Reading a nanobody interface, one variant at a time

The target is a bacterial protein of the carboxymuconolactone decarboxylase family: MSLDAVKLGKDILAALSGSLTEKWPDVKDYGEAEAKKLAQTLVMIATLKATGKINKEQAELHLEMQKNATRMVLMTIEGLGVLSAEAAINSALSAVKDNVNTEIGFTLL

The starting binder is a nanobody (VHH): EVQLVESGGGLVQPGGSLRLSCAASDYVGSFLAIGWYRQAPGKGREFVAAIHGNGITKYADSVKGRFTISRDNSKNTVYLQMNSLRAEDTAVYYCAAFDSDLSGHDYWGQGTQVTVSS

Computed backbone of the complex, before any changes:
Amino acid sequence: MSLDAVKLGKDILAALSGSLTEKWPDVKDYGEAEAKKLAQTLVMIATLKATGKINKEQAELHLEMQKNATRMVLMTIEGLGVLSAEAAINSALSAVKDNVNTEIGFTLL
Amino acid sequence: EVQLVESGGGLVQPGGSLRLSCAASDYVGSFLAIGWYRQAPGKGREFVAAIHGNGITKYADSVKGRFTISRDNSKNTVYLQMNSLRAEDTAVYYCAAFDSDLSGHDYWGQGTQVTVSS
Repeated sequence: MSLDAVKLGKDILAALSGSLTEKWPDVKDYGEAEAKKLAQTLVMIATLKATGKINKEQAELHLEMQKNATRMVLMTIEGLGVLSAEAAINSALSAVKDNVNTEIGFTLL
Repeated sequence: EVQLVESGGGLVQPGGSLRLSCAASDYVGSFLAIGWYRQAPGKGREFVAAIHGNGITKYADSVKGRFTISRDNSKNTVYLQMNSLRAEDTAVYYCAAFDSDLSGHDYWGQGTQVTVSS
């Protein structure tokens, strides 16, 4: 019952591609890399929380740091502004929220 | 390894219709998305329509109401029905499929010419 980074990454990628369909050929490599990073961050948070290494507030900071990094990467894409990048990230994380929140035992997403 | 073969292009009068086909060598429902992009001479590539693995469709504003994308999973084929064609729809139409793998490839067909001319 642990999080699988590859499955999470694929689920995140699918949701990102849905939000960014028109620009997908131009942004796919960024989307793939960022989906991996978001998934890896979520697995790291779950592991550290389960072993008592971080509390809820620290988990939220780790997530926000990665979300901000991903937003900045997506904003390098011509024609994609702050609001669109935020919407794409939020949609992608929403796609995995039930799985992640259930595994870590509190509402992170 | 994935092959995409387009067909159905041709010369048509304004107001006419064409149906483009994109036959894939793999199950079309397994891609993140499969769809159509077009390129007119001297212009950049433009999104036309796509169908995602979950069945959701997306269209460029310039084609909404005139073009319909659909998928036949039993034939591993994606279709683009183009109605009410206009001169500005003239372009090479490419089928593209985007892999669901985190390190996946994008696949492109050879392109099929659509010419709308009186």

The site is mostly helical. It includes target residues G9, K10, L13, A14, S17, G18, W24, P25, K28, E32 and K36, along with T21 and E22 in a loop. Edits are always in the binder, and numbering runs sequentially along each chain, without an antibody scheme. All structures and binding outcomes here are computed, not measured. Each variant is built on the best design so far and compared with it.

Problem. Binder L32, in CDR1, rests against target L13, A14, S17 and W24, while L102, in CDR3, lies against target G9, K10, L13 and K36. Rate L32Q with L102Y: helps, hurts or neutral?

Solution. Hurts badly, by prediction, so the starting design stays. The variant has no reliable docked position. Glutamine brings a polar group to a largely nonpolar patch and tyrosine adds bulk, so either could be responsible.

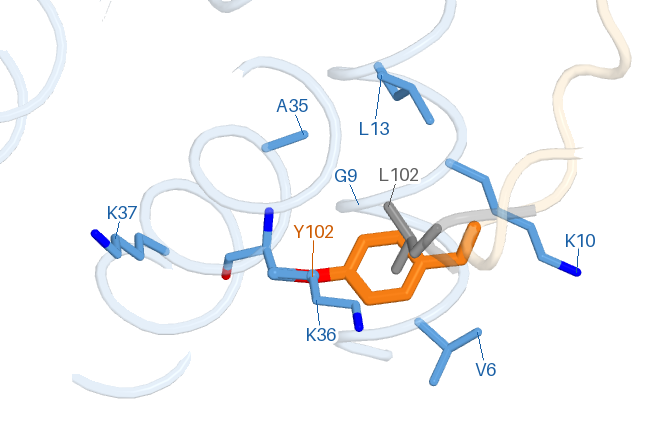
L102Y near target G9, K10, L13 and K36, with the old side chain gray, the new one orange and target residues blue. Throughout, dashed lines are the polar contacts of just the one model drawn; the text goes by what most predictions agree on, which may be fewer bonds.

Problem. Binder G104, in CDR3, hydrogen-bonds through its backbone to target K28. Does G104S bind better or worse than the best design so far?

Solution. Worse; predicted binding drops, and the edit is discarded. The model cannot place the binder with confidence. Glycine fits tight spaces and allows unusual backbone angles, and this position may need either property.

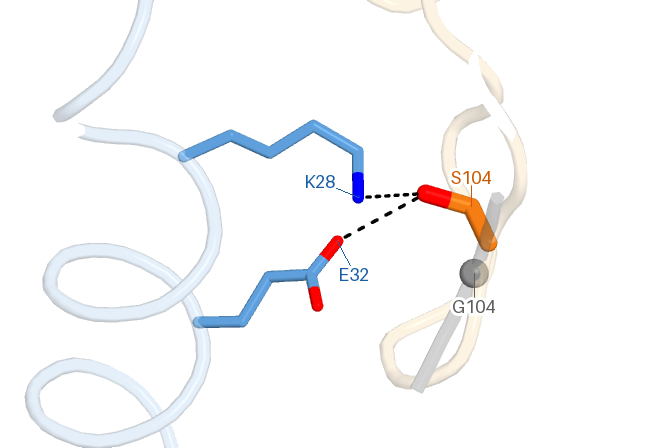
G104S with target K28 and E32.

Problem. Binder S103, in CDR3, only grazes target E32 and K36. Would you expect S103D to bind more tightly or more loosely?

Solution. More tightly, the model predicts, and S103D is carried forward. The aspartate still only grazes those residues, but binder H52 gains contact with target S17, and the G104 backbone gains a hydrogen bond to target E32. The benefit may be indirect, through a better seated loop.

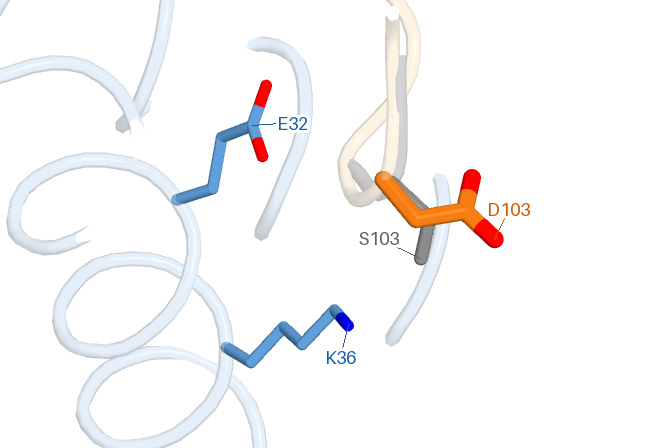
S103D beside target E32 and K36.

Problem. Binder D101, in CDR3, forms a salt bridge with target K10. Does D101G help, hurt or make no difference?

Solution. It hurts predicted binding and is not kept. No dependable pose emerges. The edit removes a charge, but glycine also makes a backbone more flexible, and a looser CDR3 may be the real cost.

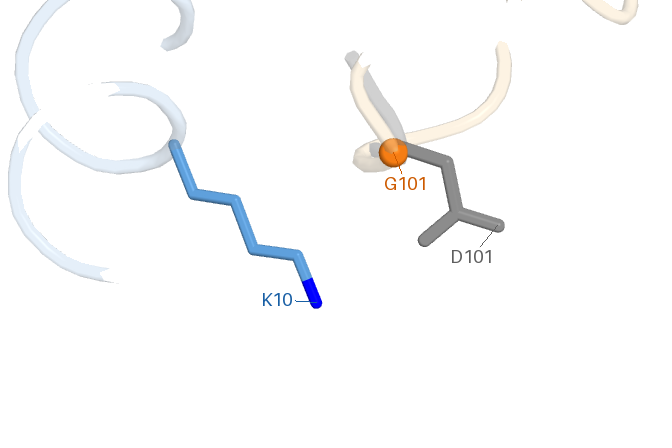
D101G with target K10.

Problem. Binder L102 lies against target G9, K10, L13 and K36. Is L102Y on its own better or worse than the best design so far?

Solution. Far worse in the prediction, with no settled binding position, so leucine stays. Tyrosine alone is enough to do the damage, probably because its long, flat ring fits poorly where leucine sits. The earlier paired edit therefore tells us little about L32Q.

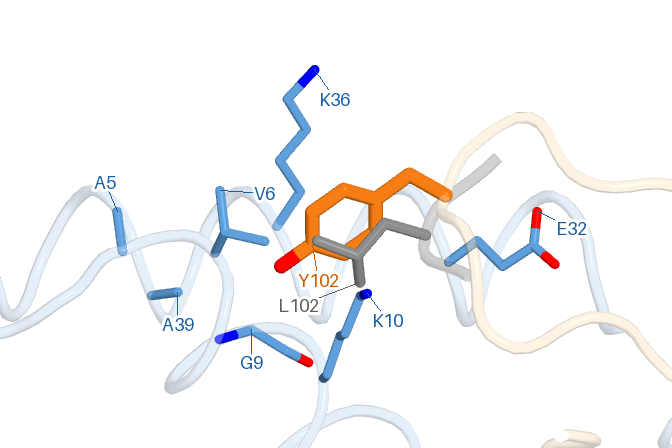
L102Y among target V6, G9, K10, E32 and K36.

Problem. In CDR3, binder F98 presses against target W24 and P25, and D103 brushes target E32 and K36. Does F98L with D103Q bind more tightly or more loosely?

Solution. Much more loosely, as modelled, and neither edit is kept. The complex becomes uncertain. Leucine lacks the aromatic face that suits tryptophan and proline rings, but the previously helpful aspartate is also gone, so the causes cannot be separated.

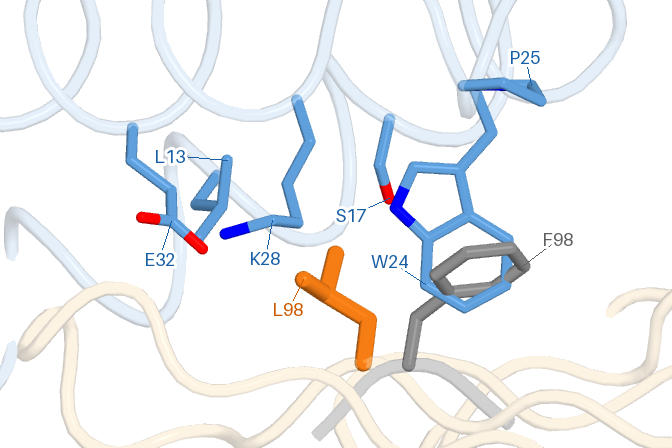
F98L near target W24, P25 and K28.

Problem. Binder F98 contacts target W24 and P25, and D106, also in CDR3, lies against target K28. How do you rate F98I with D106I?

Solution. The pair hurts predicted binding severely and is rejected. The model finds no convincing arrangement. Losing the ring at 98, losing the negative charge near the target lysine, or both could explain this.

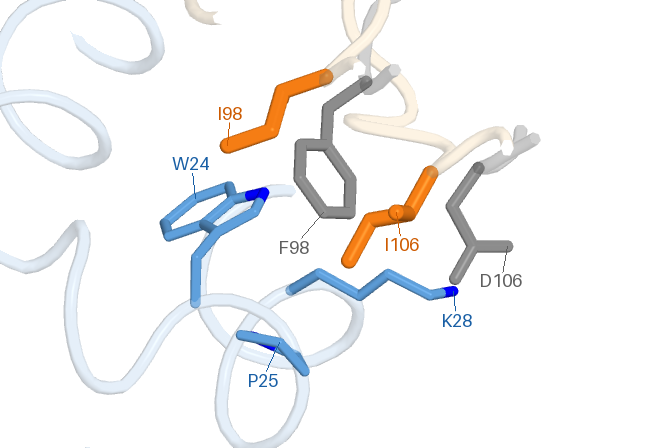
F98I and D106I with target W24, P25 and K28.

Problem. Binder H52, in CDR2, touches target S17 and T21 and hydrogen-bonds to T21, while F98 meets target W24 and P25. Is H52L with F98V better or worse?

Solution. Far worse by prediction, without a trustworthy pose, and both edits are dropped. The leucine side chain cannot make histidine's hydrogen bond, and valine covers much less surface than phenylalanine. These failures cast suspicion on replacing F98, although another edit accompanies it each time.

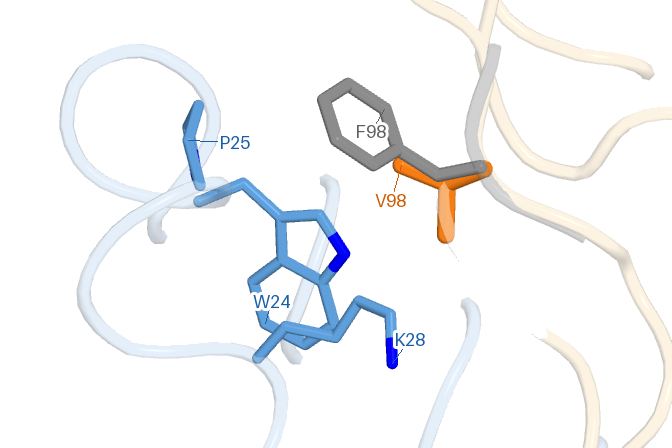
F98V, with the variant laid onto the earlier design's pose, near target W24, P25 and K28.

Problem. The backbone of binder G104 now hydrogen-bonds to target K28 and E32. Should G104Y tighten or loosen binding?

Solution. It is predicted to loosen binding greatly, so glycine stays. The binder has no clear placement. If the backbone must approach the target closely here, an aromatic ring would be hard to accommodate.

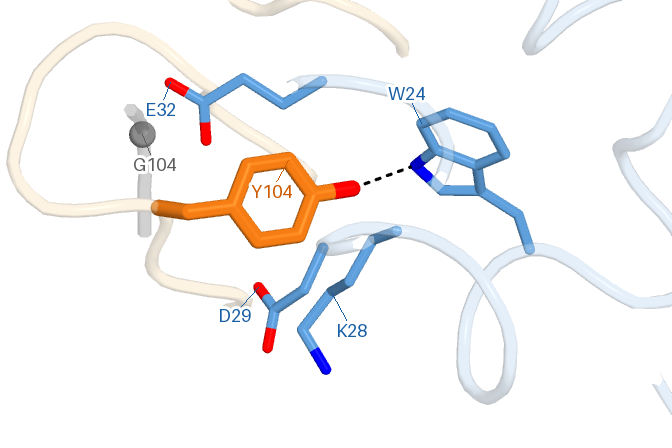
G104Y with target W24, K28, D29 and E32.

Problem. Binder G104 makes those same backbone bonds, and its CDR3 neighbour H105 has only marginal contact with target K28. Rate G104S with H105T: helps, hurts or neutral?

Solution. Hurts, in the model, and the pair is set aside. Serine keeps the backbone bonds and adds side-chain hydrogen bonds to target K28 and E32, while threonine remains marginal. The contacts do not explain the loss, though it agrees with the earlier serine result.

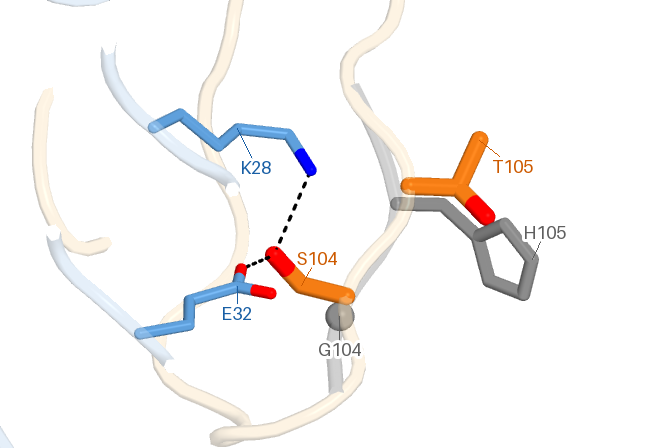
G104S and H105T beside target K28 and E32.

Problem. Binder H105 skims target K28, and D106 rests against it. Does H105E with D106E bind better or worse than the best design so far?

Solution. Better; predicted binding improves, and both edits are carried forward. The glutamates touch target K28 much as their predecessors do, and binder F98 now reaches it too. Extra negative charge and longer reach plausibly suit the lysine, although no new salt bridge appears and neither edit can be credited alone.

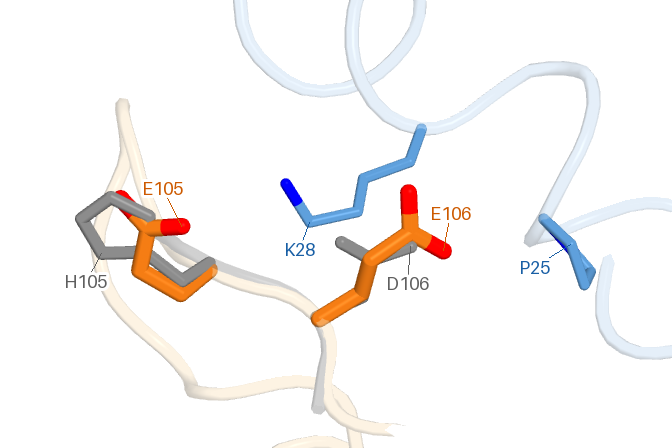
H105E and D106E near target P25 and K28.

Problem. Binder G104, now followed by the two glutamates, still bonds through its backbone to target K28 and E32. Would G104S bind more tightly or more loosely in this setting?

Solution. More loosely, by prediction, so it is not adopted. The backbone bonds survive, serine adds a hydrogen bond to target E32, and binder D103 gains a salt bridge with target K36. A hidden cost such as loop strain may outweigh these gains; more polar contacts need not mean a better design.

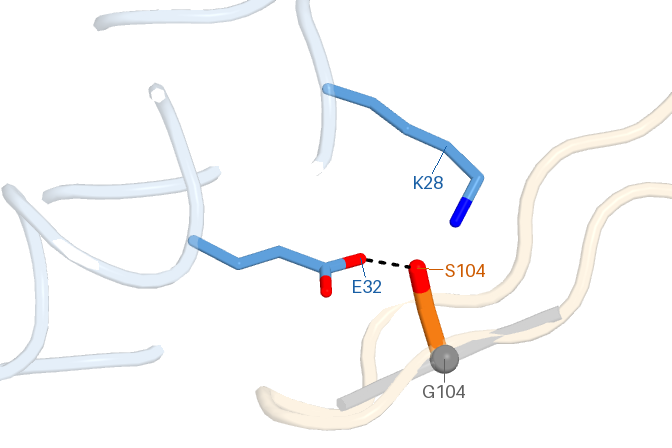
G104S next to target K28 and E32.

Problem. Binder E106 lies along target K28. Does E106K help, hurt or change nothing?

Solution. It hurts predicted binding greatly, and glutamate is retained. No credible pose is found. The edit puts a positive charge beside a target lysine, making repulsion a likely reason.

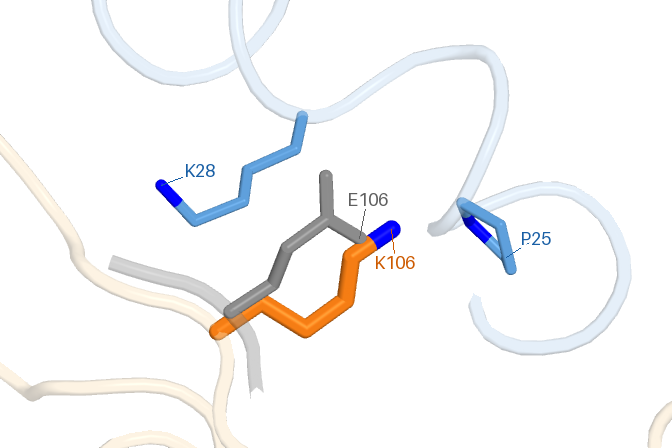
E106K with target P25 and K28.

Problem. The backbone of binder G104 is held by target K28 and E32. Is G104K better or worse than the best design so far?

Solution. Far worse, as computed, and it is discarded. The model cannot settle on a complex. Lysine might in principle pair with target E32, but the apparent lack of room or need for glycine's flexibility seems to matter more.

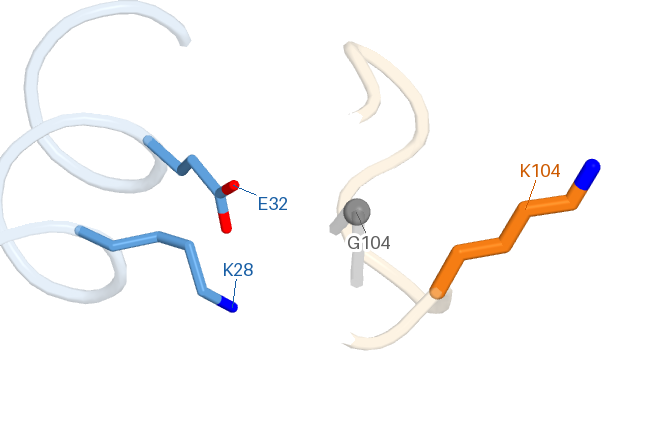
G104K near target K28 and E32.

Problem. Binder A33, in CDR1, makes no consistent contact with the target. Would you expect A33L to bind more tightly or more loosely?

Solution. Much more tightly, the model predicts, and A33L joins the best design so far. Leucine reaches target W24, which binder L32 and F98 already touch. It probably fills a gap that alanine leaves open, burying more of the tryptophan's nonpolar surface.

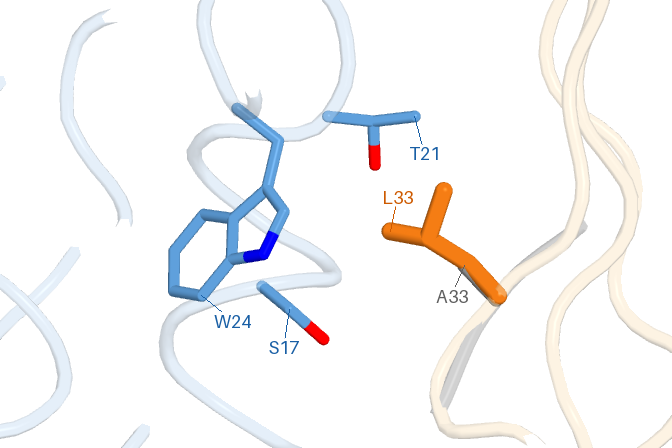
A33L with target S17, T21 and W24.

Problem. Binder D101 still forms its salt bridge with target K10. Rate D101S: helps, hurts or neutral?

Solution. Neutral in the prediction, so aspartate stays. Serine loses the salt bridge and only brushes target L13 and E32. The bridge seems to contribute little in this design, which fits the idea that D101G suffers from added flexibility.

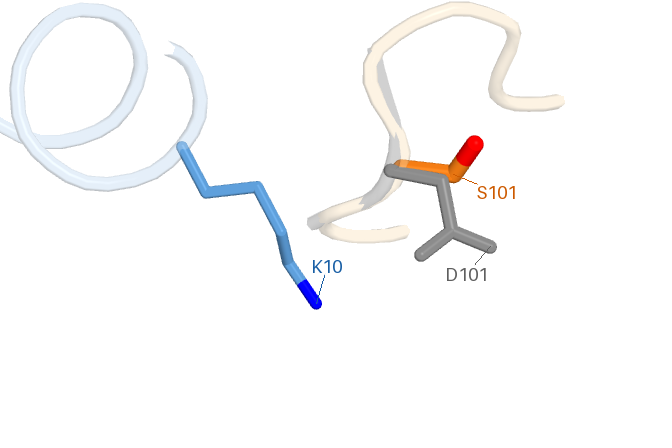
D101S beside target K10.

Problem. Binder L102 nestles against target G9, K10, L13 and K36. Does L102G bind better or worse?

Solution. Far worse; predicted binding drops sharply, and leucine is kept. Glycine loses those contacts and retains only a faint touch on target E32. With tyrosine also failing, this spot appears to need a nonpolar side chain of about leucine's size and shape.

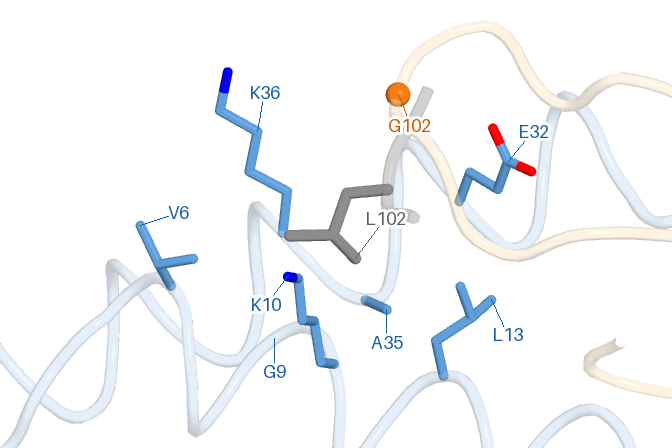
L102G among target G9, K10, L13, E32 and K36.

Problem. Binder G104 hydrogen-bonds through its backbone to target K28 and E32. Does G104D bind more tightly or more loosely?

Solution. Much more loosely, as modelled, and it is rejected. The backbone bonds disappear, leaving slight contact with both residues. Target E32 may repel the aspartate, but small, aromatic, positive and negative replacements all lose here, which suggests a need for glycine itself.

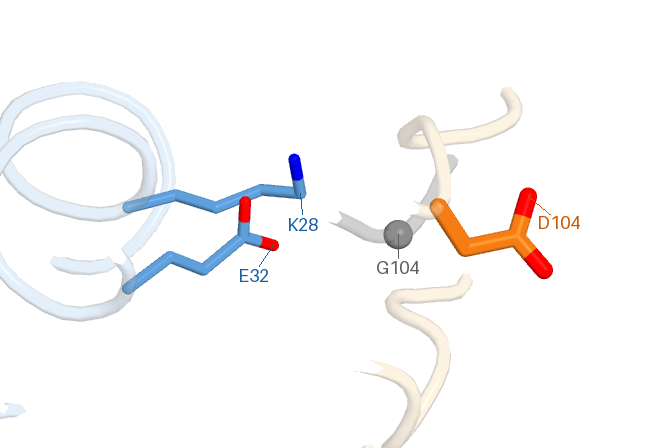
G104D with target K28 and E32.

Problem. In CDR3, binder S100 lightly touches target K10 and L13, and D101 pairs with K10. Does S100T with D101K help, hurt or make no difference?

Solution. Predicted binding is about the same, and neither edit is adopted. Threonine keeps the light contacts, while lysine gives up the salt bridge and grazes target L13 and E32. Unless the edits offset each other, position 101 tolerates even a charge reversal, perhaps because its side chain can turn toward solvent.

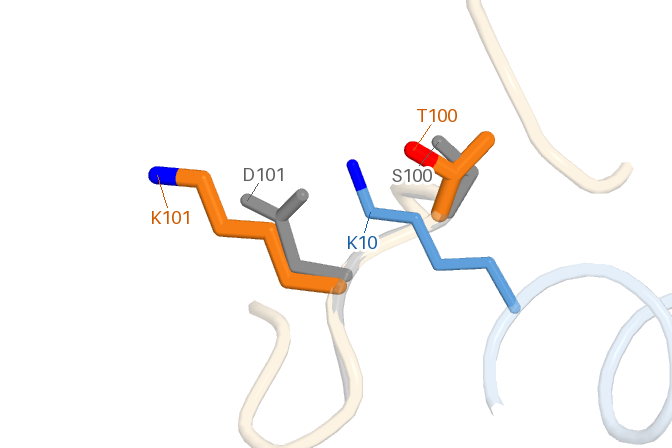
S100T and D101K near target K10.

The best design overall carries A33L, S103D, H105E and D106E. It is predicted to bind far better than the start, and its interface is modelled with confidence.

Its sequence is: EVQLVESGGGLVQPGGSLRLSCAASDYVGSFLLIGWYRQAPGKGREFVAAIHGNGITKYADSVKGRFTISRDNSKNTVYLQMNSLRAEDTAVYYCAAFDSDLDGEEYWGQGTQVTVSS

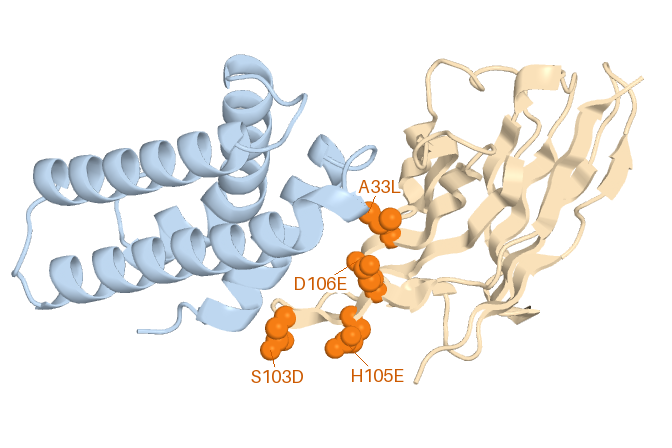
The whole final complex, with the target pale blue, the binder pale orange and the side chains that differ from the start as orange spheres.

For this target, the predictions favor nonpolar cover over W24 and P25 and along the helix around L13. Leucine at binder position 33 gives the clearest gain, and leucine at 102 supplies a fit that neither tyrosine nor glycine matches. Binder L32 and F98 look worth keeping, as does H52 with its hydrogen bond to target T21, though none is tested alone. Binder Y37, F47, K58 and W108 complete the modelled interface around target G18, T21, E22 and P25, and go untested.

Near target K28, E32 and K36, the predictions favor a glycine at binder position 104, bonding through its backbone and flanked by acidic residues at 103, 105 and 106. Position 101 appears more forgiving, and its salt bridge dispensable. They argue against replacing G104, putting a positive charge at 106, or introducing glycine at 101 or 102.